Client: How does a nanobody grip a site that combines the exposed backbone of a strand, greasy side chains on a neighbouring helix and several positive charges? My target is an ATP-binding protein from Paenibacillaceae, possibly just one domain of it.

Target sequence: MRQVSVRLTPSMNEWAKLNGLVASFCKAQSLTNELRLDLQLVCEEWFTNIVVHGYEEGGIHPSGAAPIDAELRLEESDEIVLTFRDGAGFFNPLEREKPDLGLEAEERPIGGLGIHLIRAKMDNCSYARTNDRNVFAMRVTARRMKQ

Starting nanobody: QVQLQESGGGLVQAGGSLRLSCAASGSLSSFNVVGWYRQAPGKEREFVAGINKDDIMYYADSVKGRFTISRDNAKNTVYLQMNSLKPEDTAVYYCAVTEYDLDIDGVGDPDLYQYWGQGTQVTVSS

Folding the sequences together gives this model.
């Protein structure tokens, strides 16, 4: 198995479905519990960011709103690629952050807290805006349970 | 939570036919894939047939040409028509569903199915 995905409405009611996707993929690939927990944490942080800051704060009503697509893919390189696509307004989480030379915690952007966690857990992240959708991809090397 | 119930199992002579039904407490149209699996005594659960929301059908090689999966959205039911039954088809048959979009390798992976029925026994006598 190389790819699994799910289409979500932009509501926190859909978190359980996304969390289940991650758990199912990790089980199918025999990934370590540590990696599964990291992937679930990253998904929770980024999904919440999209729903709350992208859709709700962007004034986008749930009825008729563009869906959020989440995908997990295992590449030939043994790299896991977690991709989110959403229809909220332009938001590049990888934009230059404020220099953190002595800044107090209250000066950091609210979204920046989540991106710091994601960068700590993932090997690489990339962003593109395509067809009026944000596309955010996160990559990590597969770590599997020994038999 | 979705509950699934299989029916239509029973005892049949080799060469005979049965039709299994899978009914759901929720709408089956909300799932991306509905699959049939079977488990014979002492064996692992194995894929039999599946149908996705676009009506693309998948069959295990061992049942191709003999089994037909179909869906009736008005009755919220998926069927497995089993013809030309053989003793090696004897097993407990389970329906399973997933909301996830699966590639061809994923359709046959039971770990990717979210909800399972309790199973119906099919016994094929020689």
């Amino acid at each position: 198995m190389r790819q699994v995905s799910v289409r979500l409405t932009p509501s926190m009611n859909e978190w359980a479905k996304l969390n289940g996707l991650v758990a199912s993929f990790c089980k199918a690939q025999s990934l370590t519990n540590e990696l599964r927990l990291d992937l679930q944490l990253v998904c929770e942080e980024w999904f919440t960011n999209i729903v709350v800051h992208g859709y709700e704060e962007g004034g986008i009503h749930p009825s008729g709103a563009a869906p959020i697509d989440a995908e997990l893919r295992l590449e030939e390189s043994d790299e896991i690629v977690l991709t989110f696509r959403d229809g909220a307004g332009f938001f590049n989480p990888l934009e230059r952050e404020k220099p953190d030379l002595g800044l107090e915690a209250e000066e950091r952007p609210i979204g920046g807290l989540g991106i710091h966690l994601i960068r700590a857990k993932m090997d690489n992240c990339s962003y593109a805006r395509t067809n009026d959708r944000n596309v955010f991809a996160m990559r990590v090397t597969a770590r599997r349970m020994k038999q | 939570q979705v509950q699934l119930q299989e029916s239509g199992g029973g005892l049949v002579q080799a060469g005979g036919s049965l039709r299994l039904s899978c009914a759901a407490s929720g709408s089956l149209s909300s799932f991306n894939v509905v699959g049939w699996y079977r488990q014979a005594p002492g064996k692992e659960r194995e894929f039999v047939a599946g149908i996705n929301k676009d009506d693309i059908m998948y069959y295990a090689d061992s049942v191709k040409g003999r089994f037909t999966i179909s869906r009736d959205n008005a009755k919220n039911t998926v069927y497995l028509q089993m013809n030309s039954l053989k003793p090696e088809d004897t097993a407990v048959y389970y329906c399973a569903v997933t909301e996830y979009d699966l590639d061809i390798d994923g359709v046959g992976d039971p770990d990717l199915y979210q909800y399972w029925g309790q199973g119906t026994q099919v016994t094929v006598s020689s």

Consultant: Here it uses CDR3. All the structures and outcomes come from computational prediction, and none has been tested experimentally. Numbering runs sequentially along each chain, without an antibody scheme. The site comprises the target's Met1, its strand from Arg2 to Val6, and its helix face from Lys17 to Ala28; the binder residues we discuss lie between 99 and 112. The starting design is our reference, and any mutant that beats it takes over.

Client: Binder Leu112 rests against target Met1, Ser24 and Ala28. What does p.Leu112Asp do?

Consultant: Predicted affinity is far lower, and the mutation is dropped. No reliable binding arrangement emerges, probably because a carboxylate is costly to bury against a largely nonpolar surface.

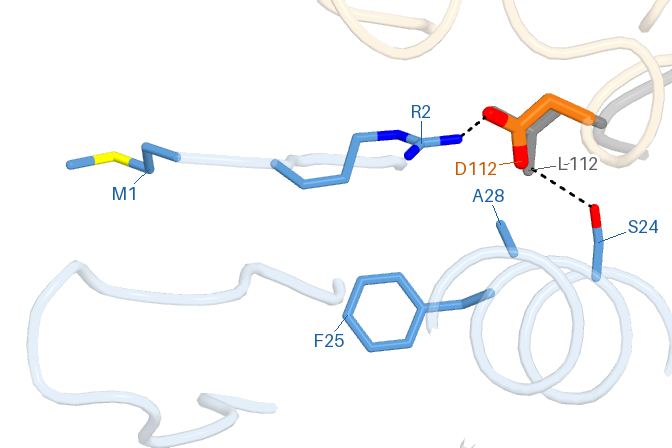
The p.Leu112Asp site with target Met1, Ser24 and Ala28, showing the old side chain in gray, the new in orange and target residues in blue. In every panel, a dashed line is a polar contact in that particular model; the description keeps to bonds found in a majority of the models.

Client: Take p.Asp101Glu with p.Asp111Tyr. Asp101 makes a backbone-to-backbone hydrogen bond with target Ser5, while Asp111 touches Ala28 and forms a salt bridge with Lys27.

Consultant: The pair is expected to help, and becomes the reference. Glu101 keeps the backbone bond and adds another hydrogen bond to Ser5. Tyr111 gives up the salt bridge but lies against Lys27 and Ala28, its backbone bonding to Ser24. Either mutation could account for the gain.

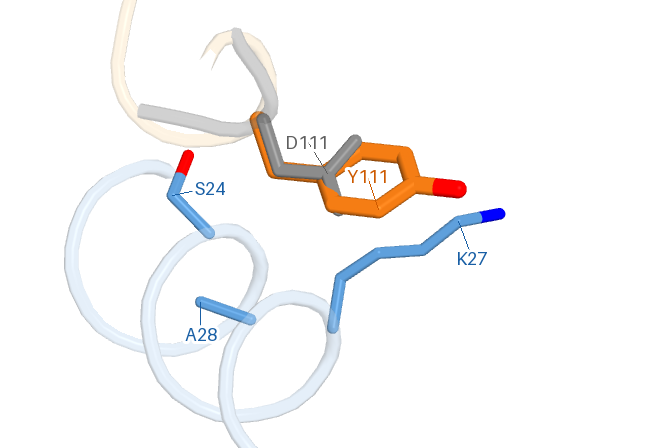
The p.Asp111Tyr mutation beside target Ser24, Lys27 and Ala28.

Client: Binder Asp105 only grazes target Met1. How about p.Asp105His?

Consultant: That is expected to hurt, so Asp105 stays. Histidine merely brushes Met1 and Arg2. The contacts explain little, though losing negative charge near an arginine may matter.

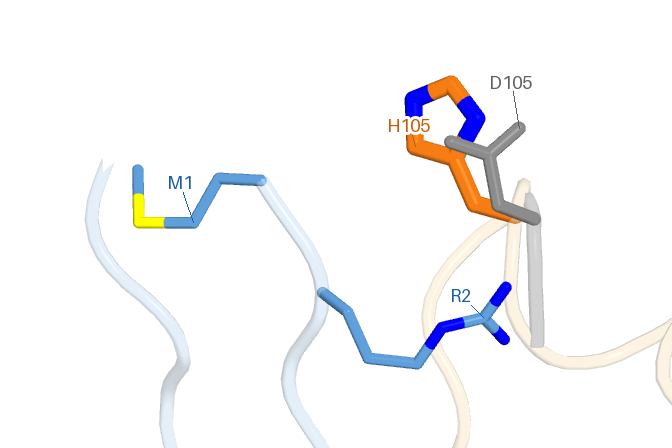
The p.Asp105His mutation near target Met1 and Arg2.

Client: What about p.Glu101Trp plus p.Asp103Glu? Glu101 bonds to target Ser5, and Asp103 to the backbone of Arg2 and Gln3.

Consultant: Predicted affinity is lower, and neither is kept. Trp101 retains only the backbone bond to Ser5. Glu103 touches and bonds to Gln3, but the bond to Arg2 disappears. The longer acid may overshoot, although the tryptophan could equally be responsible.

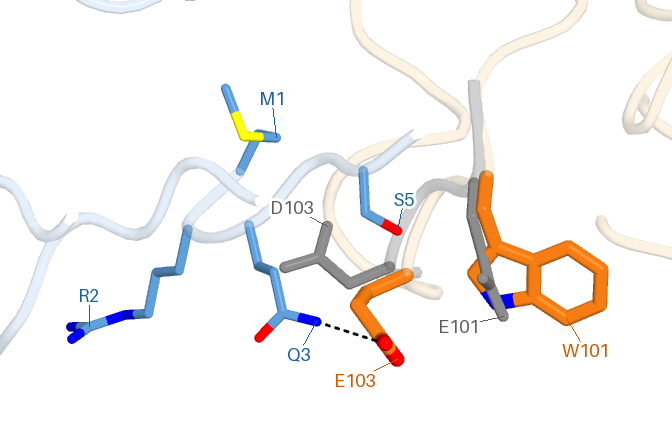
The p.Glu101Trp and p.Asp103Glu mutations with target Arg2, Gln3 and Ser5.

Client: And p.Asp103Leu alone, at the residue bonding to that Arg2 and Gln3 backbone?

Consultant: It is expected to hurt badly, so we keep aspartate. The complex cannot be modelled with confidence. Leucine is similar in shape but its side chain cannot hydrogen-bond, which likely leaves the strand's polar groups unsatisfied.

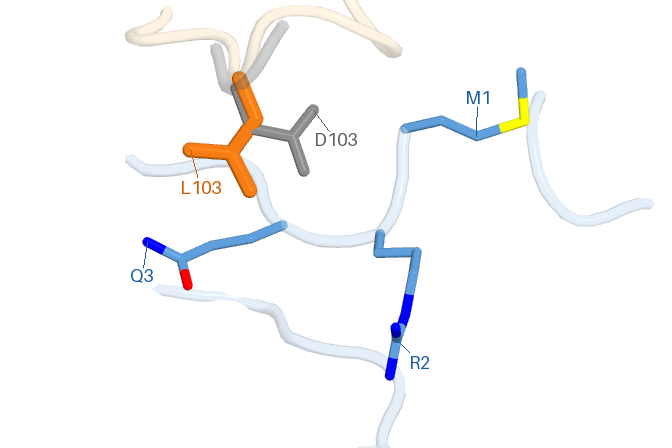
The p.Asp103Leu mutation beside target Arg2 and Gln3.

Client: Leu112 still sits on target Met1, Ser24 and Ala28. What happens with p.Leu112Phe?

Consultant: Predicted affinity is higher, making this the reference. The ring leaves Met1, keeps Ser24 and Ala28, and reaches Arg2, Val4, Leu21 and Phe25. It seems to fill the hydrophobic space between strand and helix more completely. Binder Asp103 gains contact with Arg2 and a backbone pairing with Gln3, while binder Tyr100 loses its Val4 contact and its bond to Gly20.

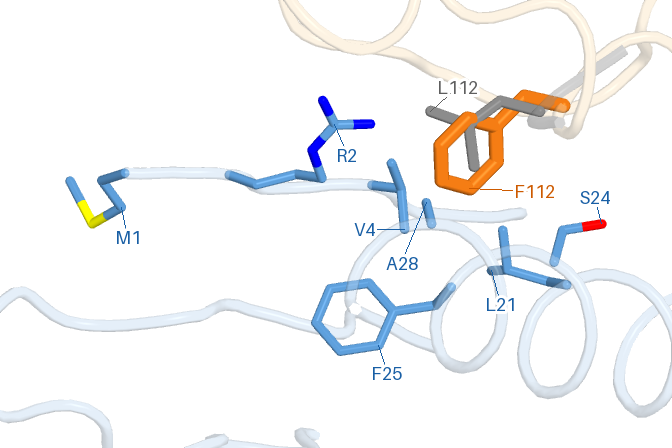
The p.Leu112Phe mutation among target Arg2, Val4, Leu21, Ser24, Phe25 and Ala28.

Client: Consider p.Tyr111Lys with p.Phe112Ser. Tyr111 contacts target Ser24, Lys27 and Ala28, and Phe112 spans strand and helix.

Consultant: Predicted affinity falls steeply, and the reference stands. There is no dependable placement to inspect. Serine would leave the hydrophobic space empty and lysine could repel Lys27, but their effects cannot be separated.

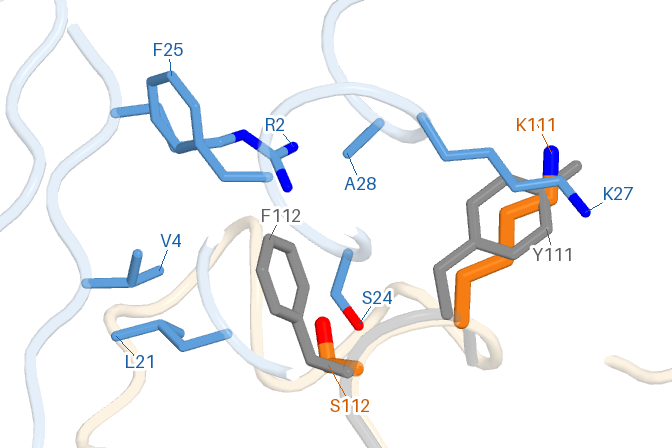
The p.Tyr111Lys and p.Phe112Ser mutant laid onto the reference pose, near target Val4, Phe25 and Lys27.

Client: Binder Tyr100 touches target Val6, Lys17, Gly20 and Leu21, bonding to the backbone of Lys17 and Leu21. Suppose we combine p.Tyr100Phe with p.Phe112Lys, at the ring beside Phe25?

Consultant: Together they are expected to hurt severely, and both are discarded. The binder's position becomes uncertain. Phe100 lacks the hydroxyl, and Lys112 would bring charge into a greasy spot, so this does not show whether the hydroxyl alone matters.

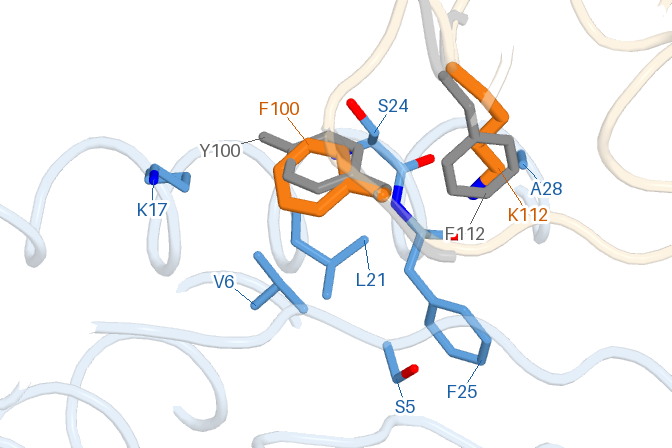
The p.Tyr100Phe and p.Phe112Lys mutant overlaid on the reference pose, with target Val6, Lys17, Leu21 and Phe25.

Client: What of p.Tyr100Arg by itself, replacing the ring between target Val6 and the helix?

Consultant: Much lower affinity is predicted, so Tyr100 remains. No convincing complex results. A flexible, charged arginine probably fits poorly against Val6 and Leu21, and it may repel Lys17.

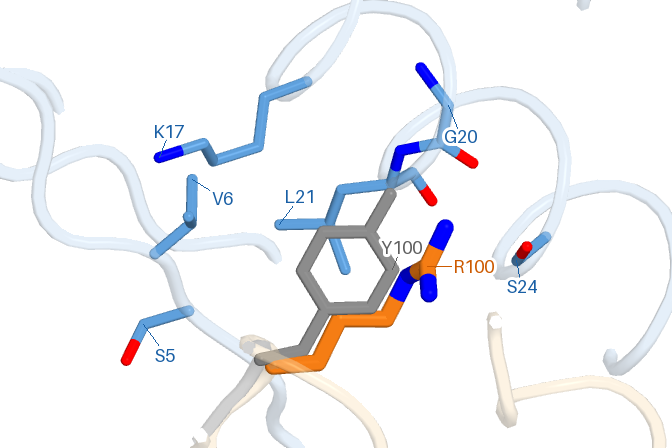
The p.Tyr100Arg mutant superimposed on the reference pose, beside target Val6, Lys17, Gly20 and Leu21.

Client: In this reference, Glu101 just pairs its backbone with target Ser5. How does p.Glu101Ser fare?

Consultant: Predicted affinity is essentially unchanged, and Glu101 is retained. Serine keeps the pairing and rests against Ser5. Nearby, binder Asp103 trades packing on Arg2 for a bond to its backbone, and Asp105 engages Met1. Position 101 appears to work mainly through its backbone.

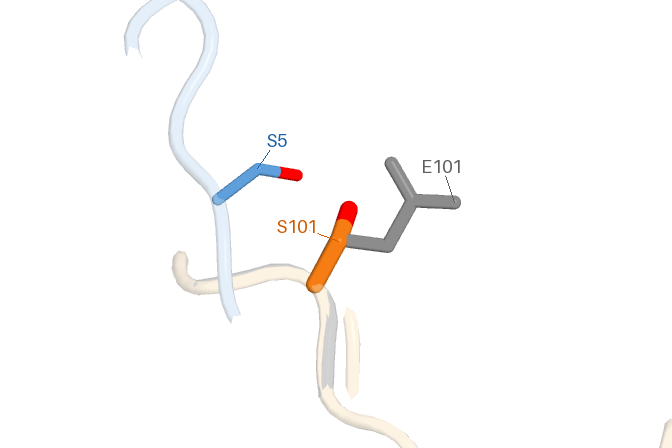
The p.Glu101Ser mutation opposite target Ser5.

Client: And p.Tyr100Asp with p.Phe112Val? Both rings touch target Leu21, with Tyr100 also on Val6 and Phe112 on Val4 and Phe25.

Consultant: This mutant is expected to hurt greatly and is set aside. It yields no trustworthy structure. Both replacements shed nonpolar surface and one adds charge, so either could be the cause.

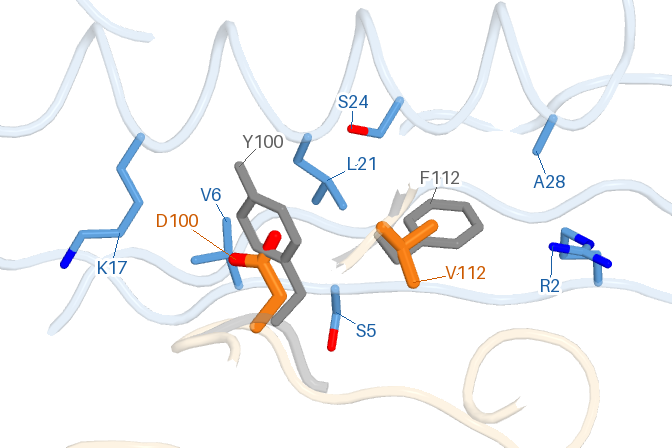
The p.Tyr100Asp and p.Phe112Val mutant placed on the reference pose, with target Val6, Lys17, Leu21 and Ala28.

Client: Asp105 lightly brushes target Met1 and Arg2. What does p.Asp105Phe give?

Consultant: Lower predicted affinity, so the aspartate is kept. The ring does settle against Arg2. As with histidine, though, the negative charge is gone, and it may be worth more here than added packing.

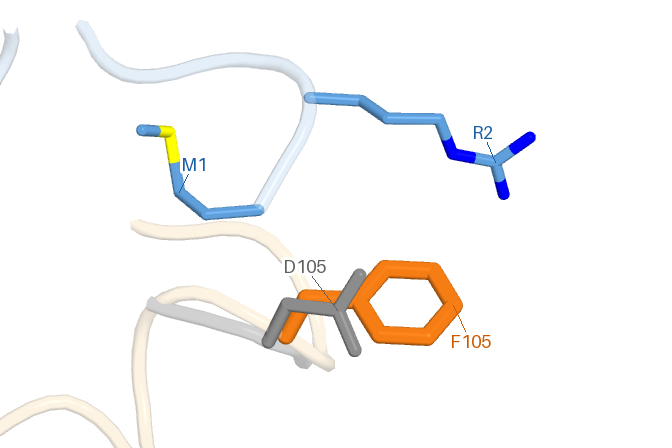
The p.Asp105Phe mutation next to target Met1 and Arg2.

Client: How about p.Glu101Pro with p.Asp103Gln? Glu101 pairs with target Ser5, while Asp103 touches Arg2 and bonds to the Gln3 backbone.

Consultant: Predicted affinity drops sharply, and neither mutation goes forward. The modelled docking is unreliable. Proline has no backbone NH and could disrupt strand pairing, while glutamine is longer than aspartate and uncharged. Both are plausible causes.

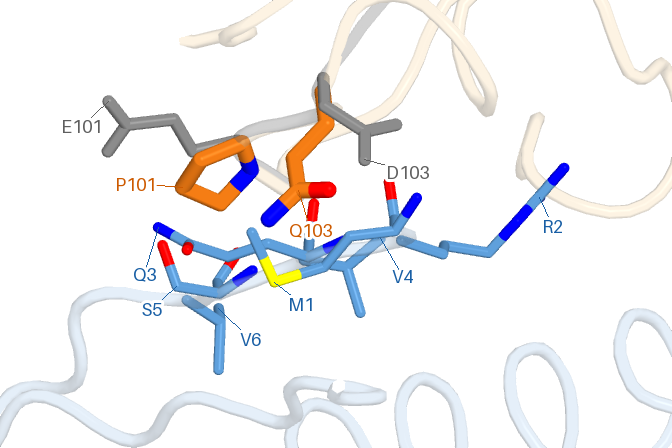
The p.Glu101Pro and p.Asp103Gln mutant laid over the reference pose, along target Arg2 to Val6.

Client: Phe112 touches target Arg2, Val4, Leu21, Ser24, Phe25 and Ala28. What about p.Phe112Tyr?

Consultant: It is expected to make little difference, so phenylalanine stays. Tyrosine keeps those contacts apart from Arg2. The aromatic ring seems to do the work, with the hydroxyl merely tolerated.

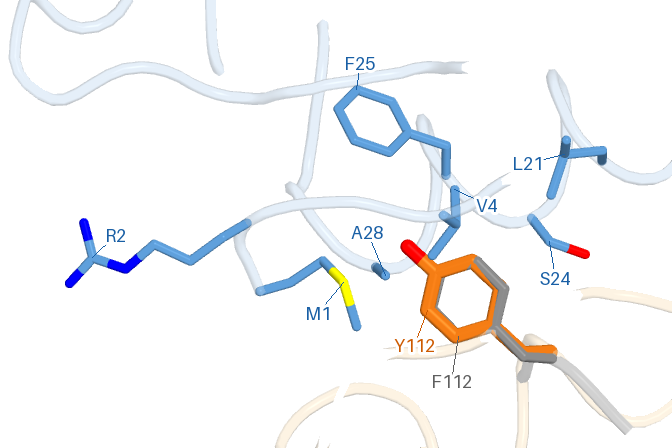
The p.Phe112Tyr mutation among target Val4, Leu21, Ser24, Phe25 and Ala28.

Client: Binder Leu102 leans on target Val4. What is the outlook for p.Leu102Gln?

Consultant: Predicted affinity is far lower, and leucine is retained. Glutamine contacts Met1 instead of Val4. Binder Tyr100 picks up Val4, while Phe112 gains Met1 and loses Leu21. A polar amide probably unsettles this hydrophobic cluster.

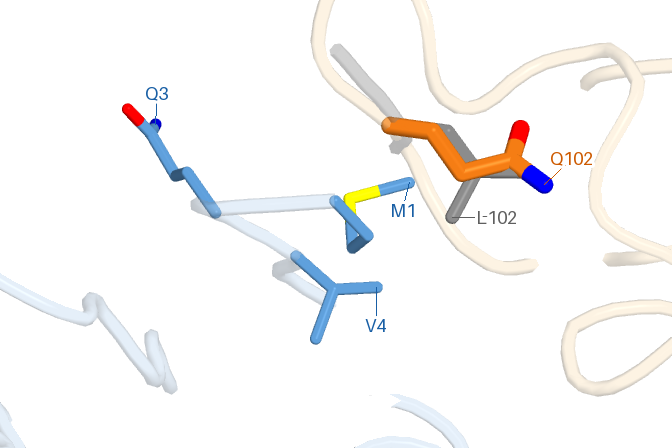
The p.Leu102Gln mutation with target Met1, Gln3 and Val4.

Client: And p.Leu102Ile, at the same contact with Val4?

Consultant: That is expected to hurt, though less than glutamine, and Leu102 stays. Isoleucine still touches Val4, but binder Phe112 again loses target Leu21. Shape apparently matters too: branching closer to the backbone may disturb how the neighbouring ring sits.

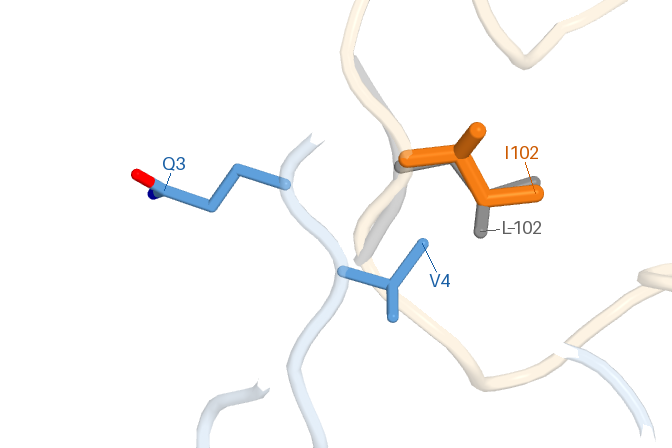
The p.Leu102Ile mutation beside target Gln3 and Val4.

Client: Tyr111 lies on target Lys27 and Ala28, with a backbone bond to Ser24. What does p.Tyr111Trp do?

Consultant: Predicted affinity stays about level, leaving the reference in place. Tryptophan keeps Ser24 and Lys27 but loses Ala28, so a larger ring seems to offer nothing extra.

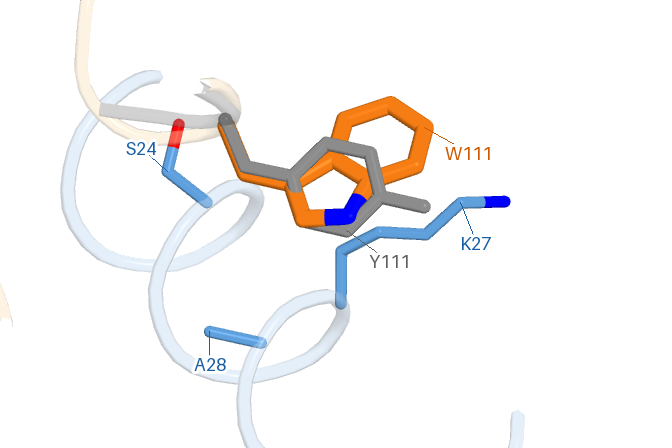
The p.Tyr111Trp mutation near target Ser24, Lys27 and Ala28.

Client: What about p.Tyr111Asp, exchanging that ring on Lys27 and Ala28 for the original residue?

Consultant: It is expected to help, and becomes the reference. Asp111 keeps the backbone bond to Ser24, loses Ala28 and restores the salt bridge with Lys27. Charge pairing seems to beat aromatic packing here. Tyrosine arrived together with Glu101 and before Phe112, so it may never have been a benefit itself.

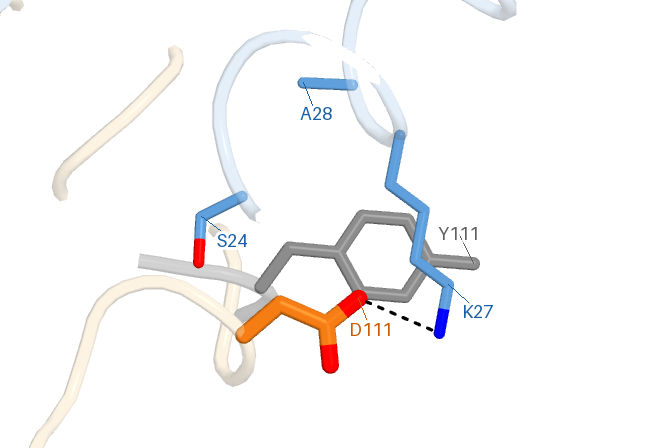
The p.Tyr111Asp mutation with target Ser24, Lys27 and Ala28.

Client: Which design comes out best overall?

Consultant: This last reference, which differs from the start by p.Asp101Glu and p.Leu112Phe. Its predicted affinity is far higher than the starting design's, and its interface is modelled with confidence.

Final nanobody: QVQLQESGGGLVQAGGSLRLSCAASGSLSSFNVVGWYRQAPGKEREFVAGINKDDIMYYADSVKGRFTISRDNAKNTVYLQMNSLKPEDTAVYYCAVTEYELDIDGVGDPDFYQYWGQGTQVTVSS

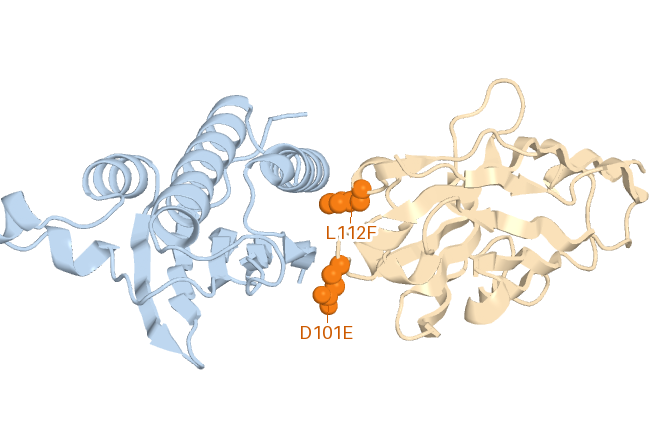
The whole final complex, with the target pale blue, the binder pale orange and side chains that differ from the start as orange spheres.

Client: So what does this target want from a binder?

Consultant: The predictions favor a hydrophobic core flanked by acids. Binder position 112 does best with phenylalanine or tyrosine against target Val4, Leu21 and Phe25. Leu102 covers Val4, and Tyr100 packs against Val6 and Leu21 while bonding to the helix backbone. Along the target strand, position 101 needs a backbone able to pair with Ser5, with glutamate or serine serving equally, and position 103 favors aspartate at Arg2 and Gln3.

Around that core, the final model has Asp103 and Asp105 forming salt bridges with target Arg2, Asp111 with Lys27, and Glu99 with Lys17, although Glu99 is never varied. The predictions argue against charge at 112, arginine at 100, a polar or differently branched residue at 102, and trading the acids at 103, 105 or 111 for uncharged bulk. Proline at 101 and small residues at 112 also look risky, though they appear only alongside other mutations.